Side-chain substitutions in a minibinder against a CENP-V/GFA domain protein

The target is a CENP-V/GFA domain-containing protein from Alphaproteobacteria. Its binding site combines strands, loops and short helices, with hydrophobic patches set among charged side chains.

Target sequence: MTQPNLPLTGACLCGAVHLHVTAAPLLTLACHCRDCQKLAASAYSLTAMFPANAVTTTGELVLGGLHSEERKHYYCPSCLSFVLSRLKAAPERVNLRASLLDDLTWFTPFVEIMTEEKQLWAKVPAPHSYARFPTTAEELADLMDEYAKTIAPPPPPSPGTGPA

Starting 75-residue minibinder: RRYRFRFRGDPEELARFSPADLALYRRMFGDDVPDEAFNSPYFQRFAERMGVDSPDYVLTDRDLLNFLLYFLLHD

All structures and outcomes here are computed, and none has been confirmed by experiment. The binder meets the target through helices 2, 4 and 5 and its C-terminal tail. Each design is built on the current lead, meaning the best sequence so far, and compared with it. Initially that is the starting sequence.

The first design is Arg45→Leu/Asn66→Thr. Binder Arg45, in helix 4, forms a salt bridge with target Asp35 and rests on target Leu66, while Asn66, in helix 5, touches target Phe133. Introducing the pair lowers predicted affinity. Leu45 keeps the leucine contact and Thr66 the phenylalanine contact, but the salt bridge is gone. That loss is a plausible cause, though the two substitutions cannot be separated.

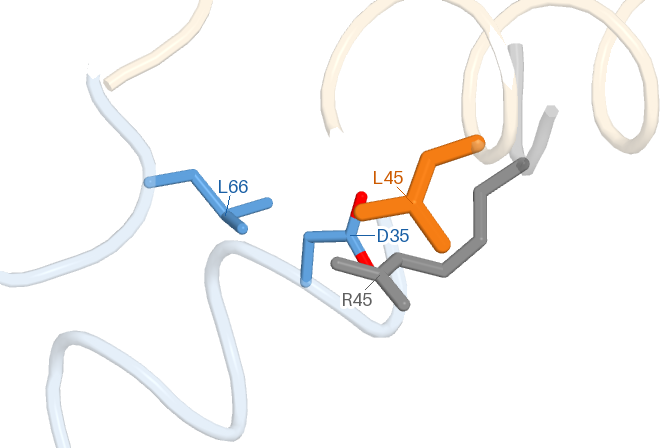
Arg45→Leu beside target Asp35 and Leu66, with the old side chain gray, the new one orange and target residues blue. Only one of the repeated predictions is pictured each time, with dashes for its possible hydrogen bonds; the text goes by what most predictions agree on, which may be fewer bonds.

Arg27→Phe changes a helix 2 residue that hydrogen-bonds to the backbone of target Ala89 and pairs with target Glu92. Where this substitution is made, modelled affinity slips. The ring lies against target Ala89 and Pro91, but this nonpolar contact apparently cannot repay the lost hydrogen bond and salt bridge.

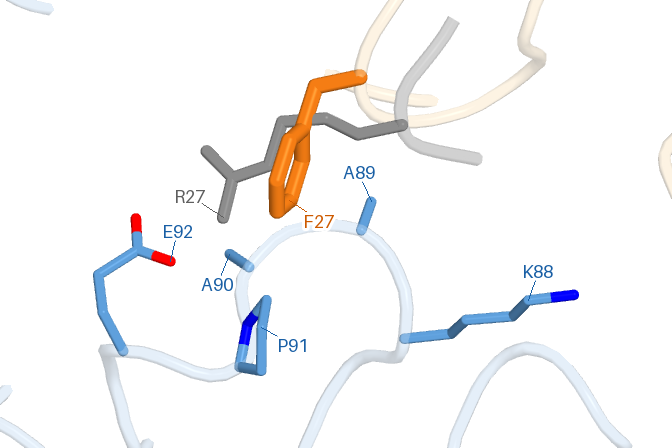
Arg27→Phe near target Ala89, Pro91 and Glu92.

In Arg49→Gln/Leu72→Ile, the helix 4 arginine starts out bridging target Asp35 and Glu117, and the helix 5 leucine sits against target Leu87 and Leu140. Against the current lead, predicted binding is about equivalent, so the pair is not kept. Ile72 preserves the leucine's contacts, while Gln49 touches only target Met114. Either those salt bridges contribute little or the isoleucine offsets their loss.

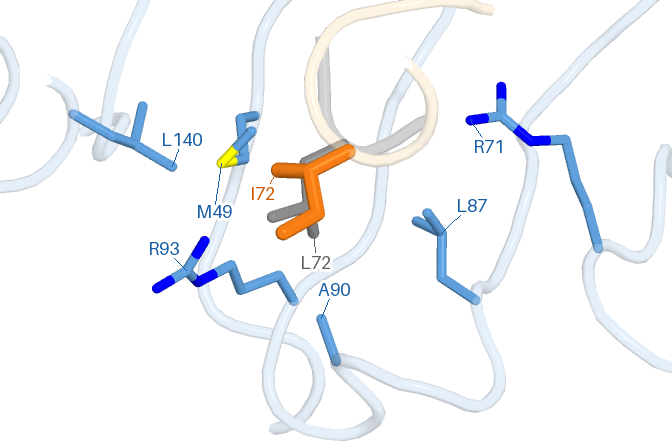
Leu72→Ile among target Met49, Leu87, Arg93 and Leu140.

Asp21→Ala alters a helix 2 residue that touches target Thr136 and hydrogen-bonds to the backbone of target Ala137. It is predicted to be highly detrimental to binding, and the binder can no longer be placed reliably. The aspartate may cap the start of a target helix, where exposed backbone NH groups suit a carboxylate. Alanine has no way to do that.

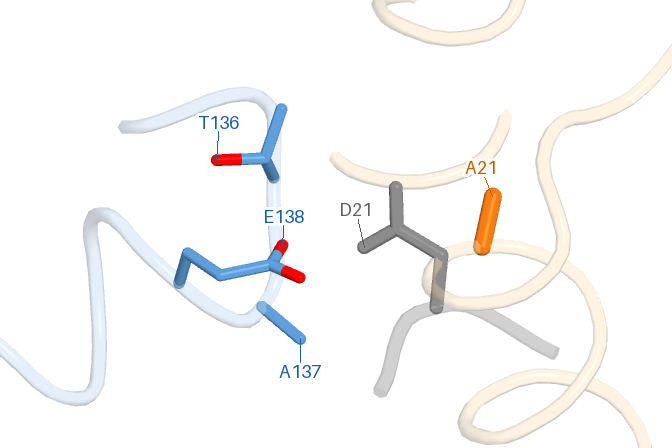
Asp21→Ala laid onto the earlier design's pose, beside target Thr136, Ala137 and Glu138.

Leu73→Asn replaces a helix 5 side chain nestled among target Leu29, Ile113, Pro134 and Leu140. It leaves a much weaker binder in the prediction, with no dependable bound arrangement. Asparagine is close to leucine in size, so the likely problem is burying an amide among side chains that cannot hydrogen-bond to it.

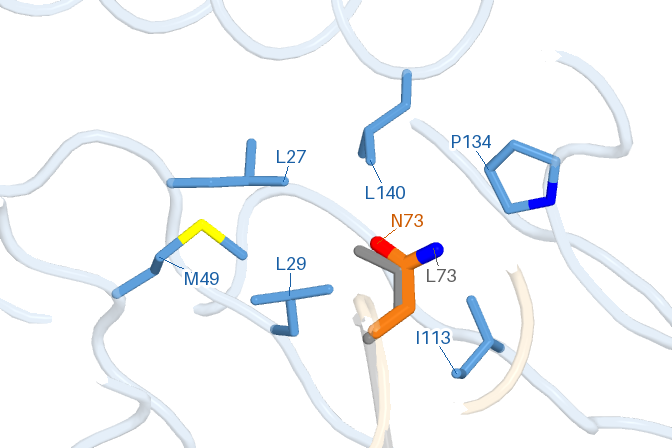
Leu73→Asn among target Leu29, Ile113, Pro134 and Leu140.

Leu68→Phe/Leu73→Arg changes that same pocket residue along with a helix 5 leucine that only grazes target Ala89. The binder ends up with far worse computed binding, and its position on the target is uncertain. A long, charged side chain in the hydrophobic pocket is the natural suspect, although Phe68 may contribute.

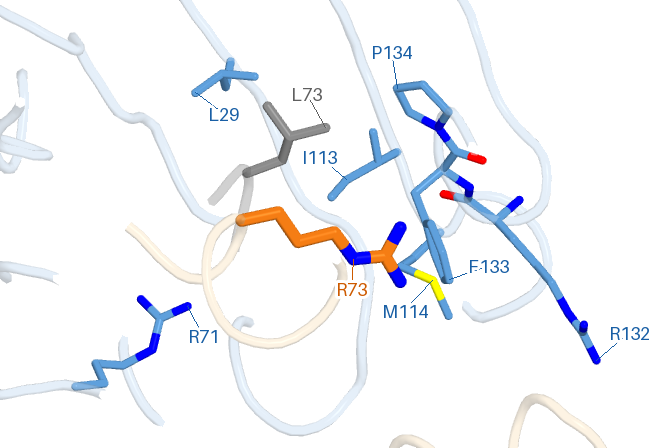
Leu73→Arg laid onto the earlier design's pose, near target Leu29, Ile113, Phe133 and Pro134.

Tyr42→Asp replaces a helix 4 ring that leans on target Leu66. Introducing it raises predicted affinity, and this design becomes the current lead. Asp42 hydrogen-bonds to target Ser68 and forms a salt bridge with target Arg71. These polar interactions seem to outweigh both the lost ring contact and the nearby negative charge of target Glu70.

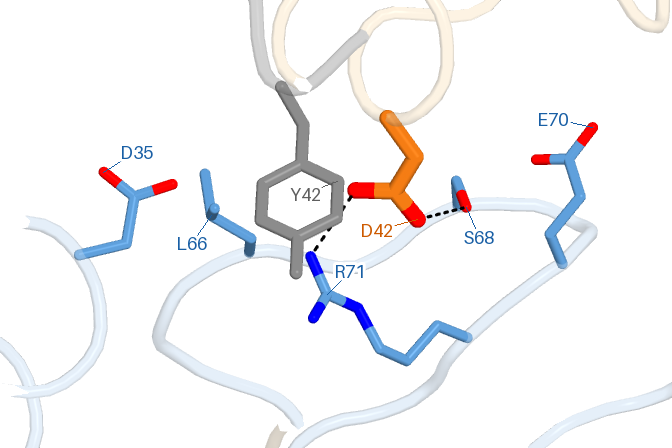
Tyr42→Asp near target Leu66, Ser68, Glu70 and Arg71.

Next is Asn66→Thr/Leu73→Phe. In the current lead, Asn66 touches target Phe133, and Leu73 touches target Leu29, Pro134 and Leu140. With both substitutions, expected affinity slips. Thr66 keeps its partner and Phe73 additionally reaches target Ile113 and Leu143, but binder Leu69 and Tyr70 lose contact with target Leu140 and Met114, respectively. The ring may crowd its own helix, or threonine, a poor helix former, may be responsible.

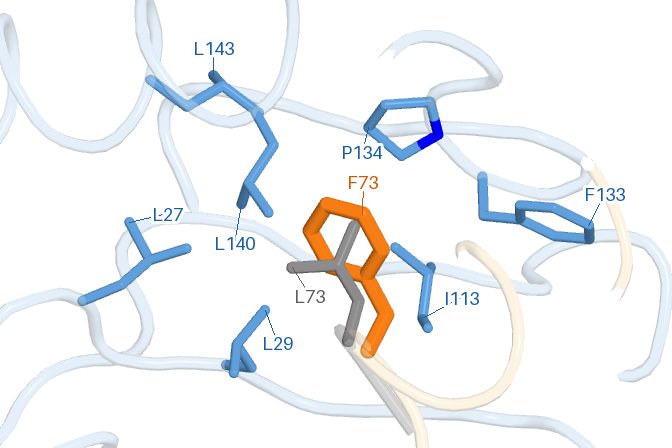
Leu73→Phe among target Leu29, Ile113, Pro134, Leu140 and Leu143.

Arg45→Tyr/Tyr70→Ile changes the arginine paired with target Asp35 and a helix 5 tyrosine lying on target Met114 and Phe133. Compared with the current lead, it is predicted to bind more weakly. Ile70 retains both partners, while Tyr45 touches target Asp35 without complementing its charge and leaves target Leu66. The missing salt bridge could explain this, as could the smaller side chain at binder position 70.

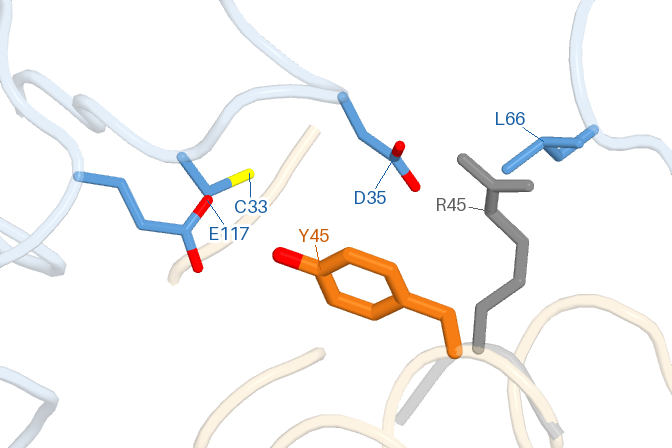
Arg45→Tyr near target Cys33, Asp35, Leu66 and Glu117.

Arg45→Val/Asn66→Tyr again varies the arginine that spans target Asp35 and Leu66 and the asparagine beside target Phe133. The pair is predicted to be detrimental to binding. Val45 keeps only target Leu66, while Tyr66 adds target Thr135. Leucine, tyrosine and valine at binder position 45 all give up the salt bridge and all appear in poorer designs, which suggests the charge matters, though none is tested alone.

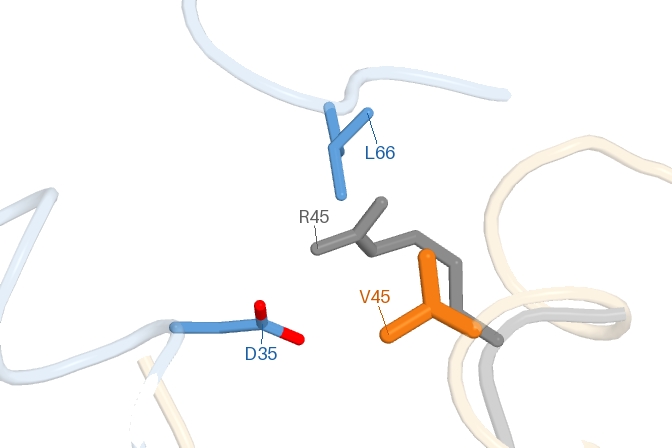
Arg45→Val beside target Asp35 and Leu66.

Arg27→Tyr/Asp42→Glu involves the arginine that holds target Ala89 and Glu92 and the aspartate that holds target Ser68 and Arg71. It leaves the binder weaker in the model. Tyr27 rests on target Ala89 and Pro91, and Glu42 keeps its salt bridge but loses the hydrogen bond to the serine. The resemblance to Arg27→Phe points toward the lost arginine as the cause.

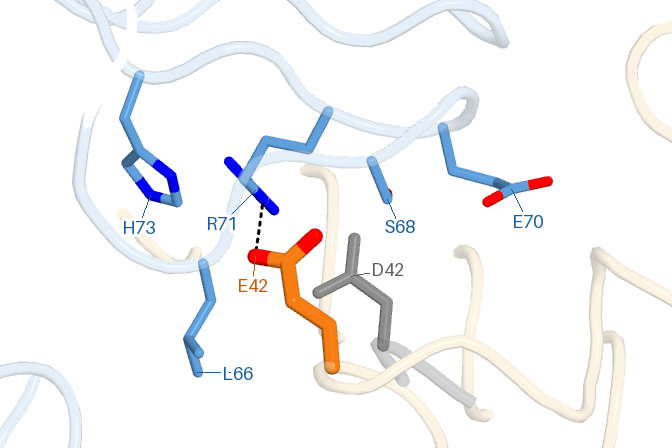
Asp42→Glu near target Leu66, Ser68, Glu70 and Arg71.

Phe17→Met/Asp42→Glu combines the same aspartate substitution with one in a binder loop that has no lasting target contact. The binder is expected to bind about as well as before, and the current lead stays. Glu42 again pairs with target Arg71 and touches target Leu66, while Met17 makes no steady contact. Either acid seems acceptable here, which strengthens the case against Tyr27 in the previous design.

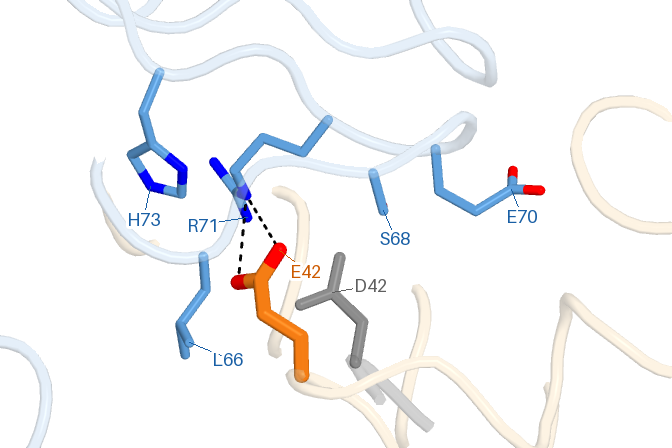
Asp42→Glu with target Leu66, Ser68, Arg71 and His73.

Arg27→Phe/Leu72→Asn changes the partner of target Glu92 and a leucine resting on target Leu87. Introducing both lowers computed affinity. Phe27 again lacks the salt bridge, while Asn72 gives up target Leu87, hydrogen-bonds to target Arg93 and touches target Leu140. Phe27 is already unfavorable alone, so the asparagine's own effect is unclear.

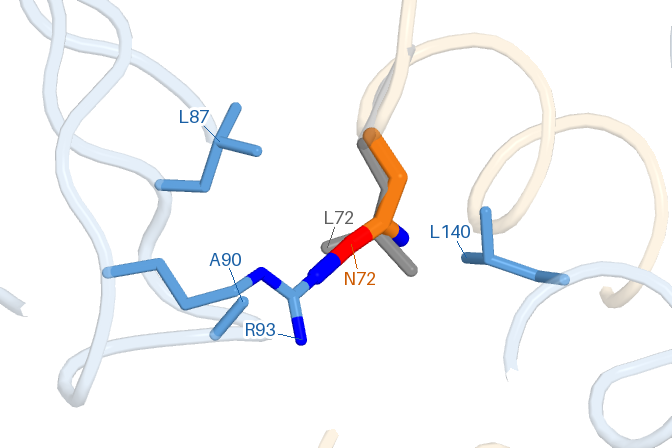
Leu72→Asn among target Leu87, Ala90, Arg93 and Leu140.

Leu73→Glu returns to the binder residue enclosed by target Leu29, Pro134 and Leu140. Where it is made, predicted affinity falls steeply. Glutamate touches the same residues, so the contacts alone hide the problem. The probable cost is stripping water from a carboxylate and burying it without a countercharge.

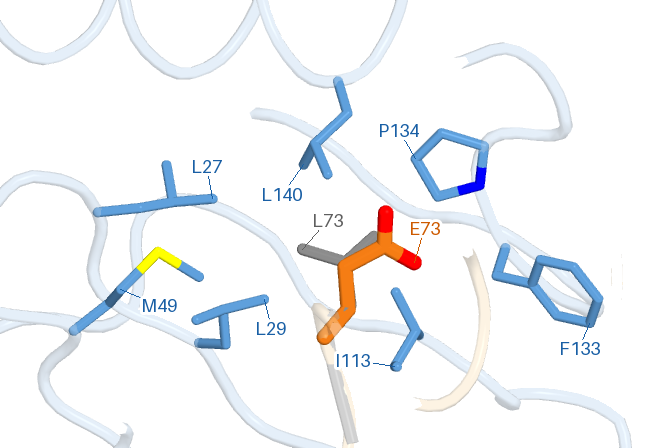
Leu73→Glu among target Leu29, Ile113, Pro134 and Leu140.

Phe71→Leu/Leu72→Ile changes neighbors in helix 5. Both touch target Leu87, and the phenylalanine also lies against target Arg71. Versus the current lead, modelled binding is stronger, and both substitutions are carried forward. Leu71 keeps the ring's partners and adds target Glu70, while Ile72 adds target Leu140 and retains the backbone hydrogen bond to target Asn95. Reshaping these side chains while keeping them nonpolar may improve the fit, but neither can be credited alone.

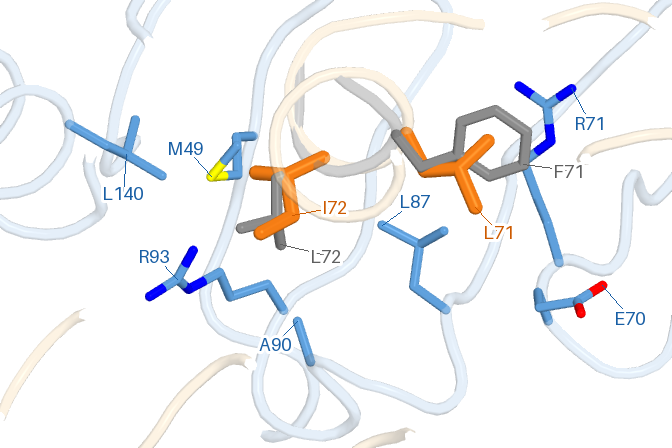
Phe71→Leu/Leu72→Ile near target Glu70, Arg71, Leu87 and Leu140.

Arg49→Trp replaces the arginine that bridges target Asp35 and Glu117 and touches target Cys33 and Met114. It is expected to be detrimental relative to the current lead. Trp49 lies on target Met114, Arg132 and Phe133 and hydrogen-bonds to target Glu116, but the salt bridges vanish, along with some distant contacts. Since glutamine is tolerated here alongside Leu72→Ile, the ring's bulk may matter as well as the lost charge.

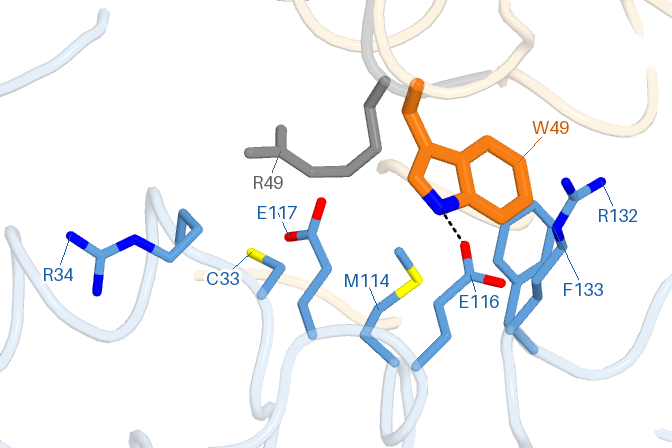
Arg49→Trp near target Met114, Glu116, Glu117, Arg132 and Phe133.

Ala37→Ile/Phe43→Leu changes a helix 3 alanine that just brushes target Glu70 and a helix 4 phenylalanine with no consistent target contact. It leaves a stronger predicted binder, which becomes the current lead. Ile37 settles against target Glu70, Leu43 stays out of steady contact, and binder Met50 gains a backbone hydrogen bond to target Arg132. The benefit could come from the longer reach of Ile37, from repacking around Leu43, or from both.

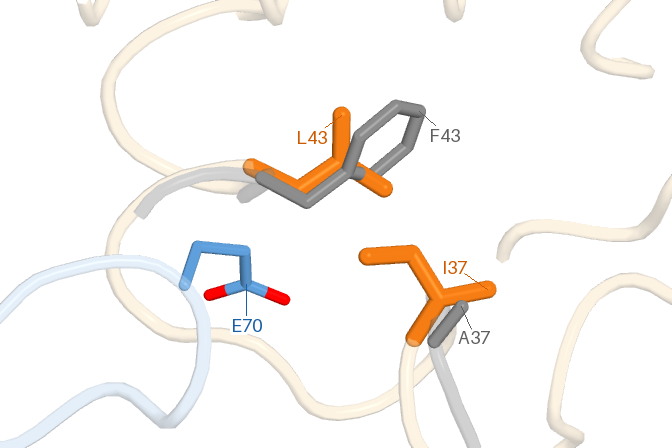
Ala37→Ile/Phe43→Leu with target Glu70.

That design is the best overall. It carries Ala37→Ile/Tyr42→Asp/Phe43→Leu/Phe71→Leu/Leu72→Ile, has a confidently modelled interface, and is predicted to bind far better than the start.

Final sequence: RRYRFRFRGDPEELARFSPADLALYRRMFGDDVPDEIFNSPDLQRFAERMGVDSPDYVLTDRDLLNFLLYLILHD

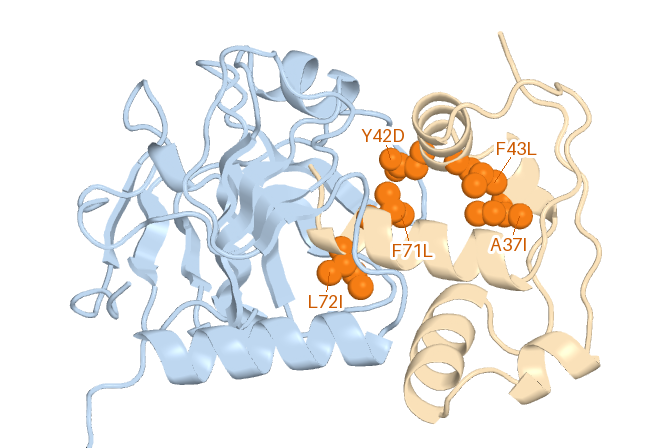
The final complex, with the target pale blue, the binder pale orange and side chains that differ from the start as orange spheres.

The predictions favor a hydrophobic helix 5 surrounded by well-matched polar groups. The most sensitive binder positions tested are Leu73, in the pocket formed by target Leu29, Pro134 and Leu140, and Asp21, at the backbone of target Ala137. Beside the pocket, they favor aliphatic Leu71 and Ile72 together against target Leu87. Farther out, they favor an acid at binder position 42 facing target Arg71, Arg27 facing target Glu92, and probably Arg45 facing target Asp35. Binder Ile37 and Leu43 help as a pair, and Arg49 is a reasonable choice, although the evidence for its charge is mixed.

The predictions argue most strongly against polar or charged side chains at binder position 73 and against trimming Asp21 to alanine. They also disfavor aromatic rings in place of the binder's interface arginines. On this target, reaching additional residues appears to count for less than matching the chemistry of each patch.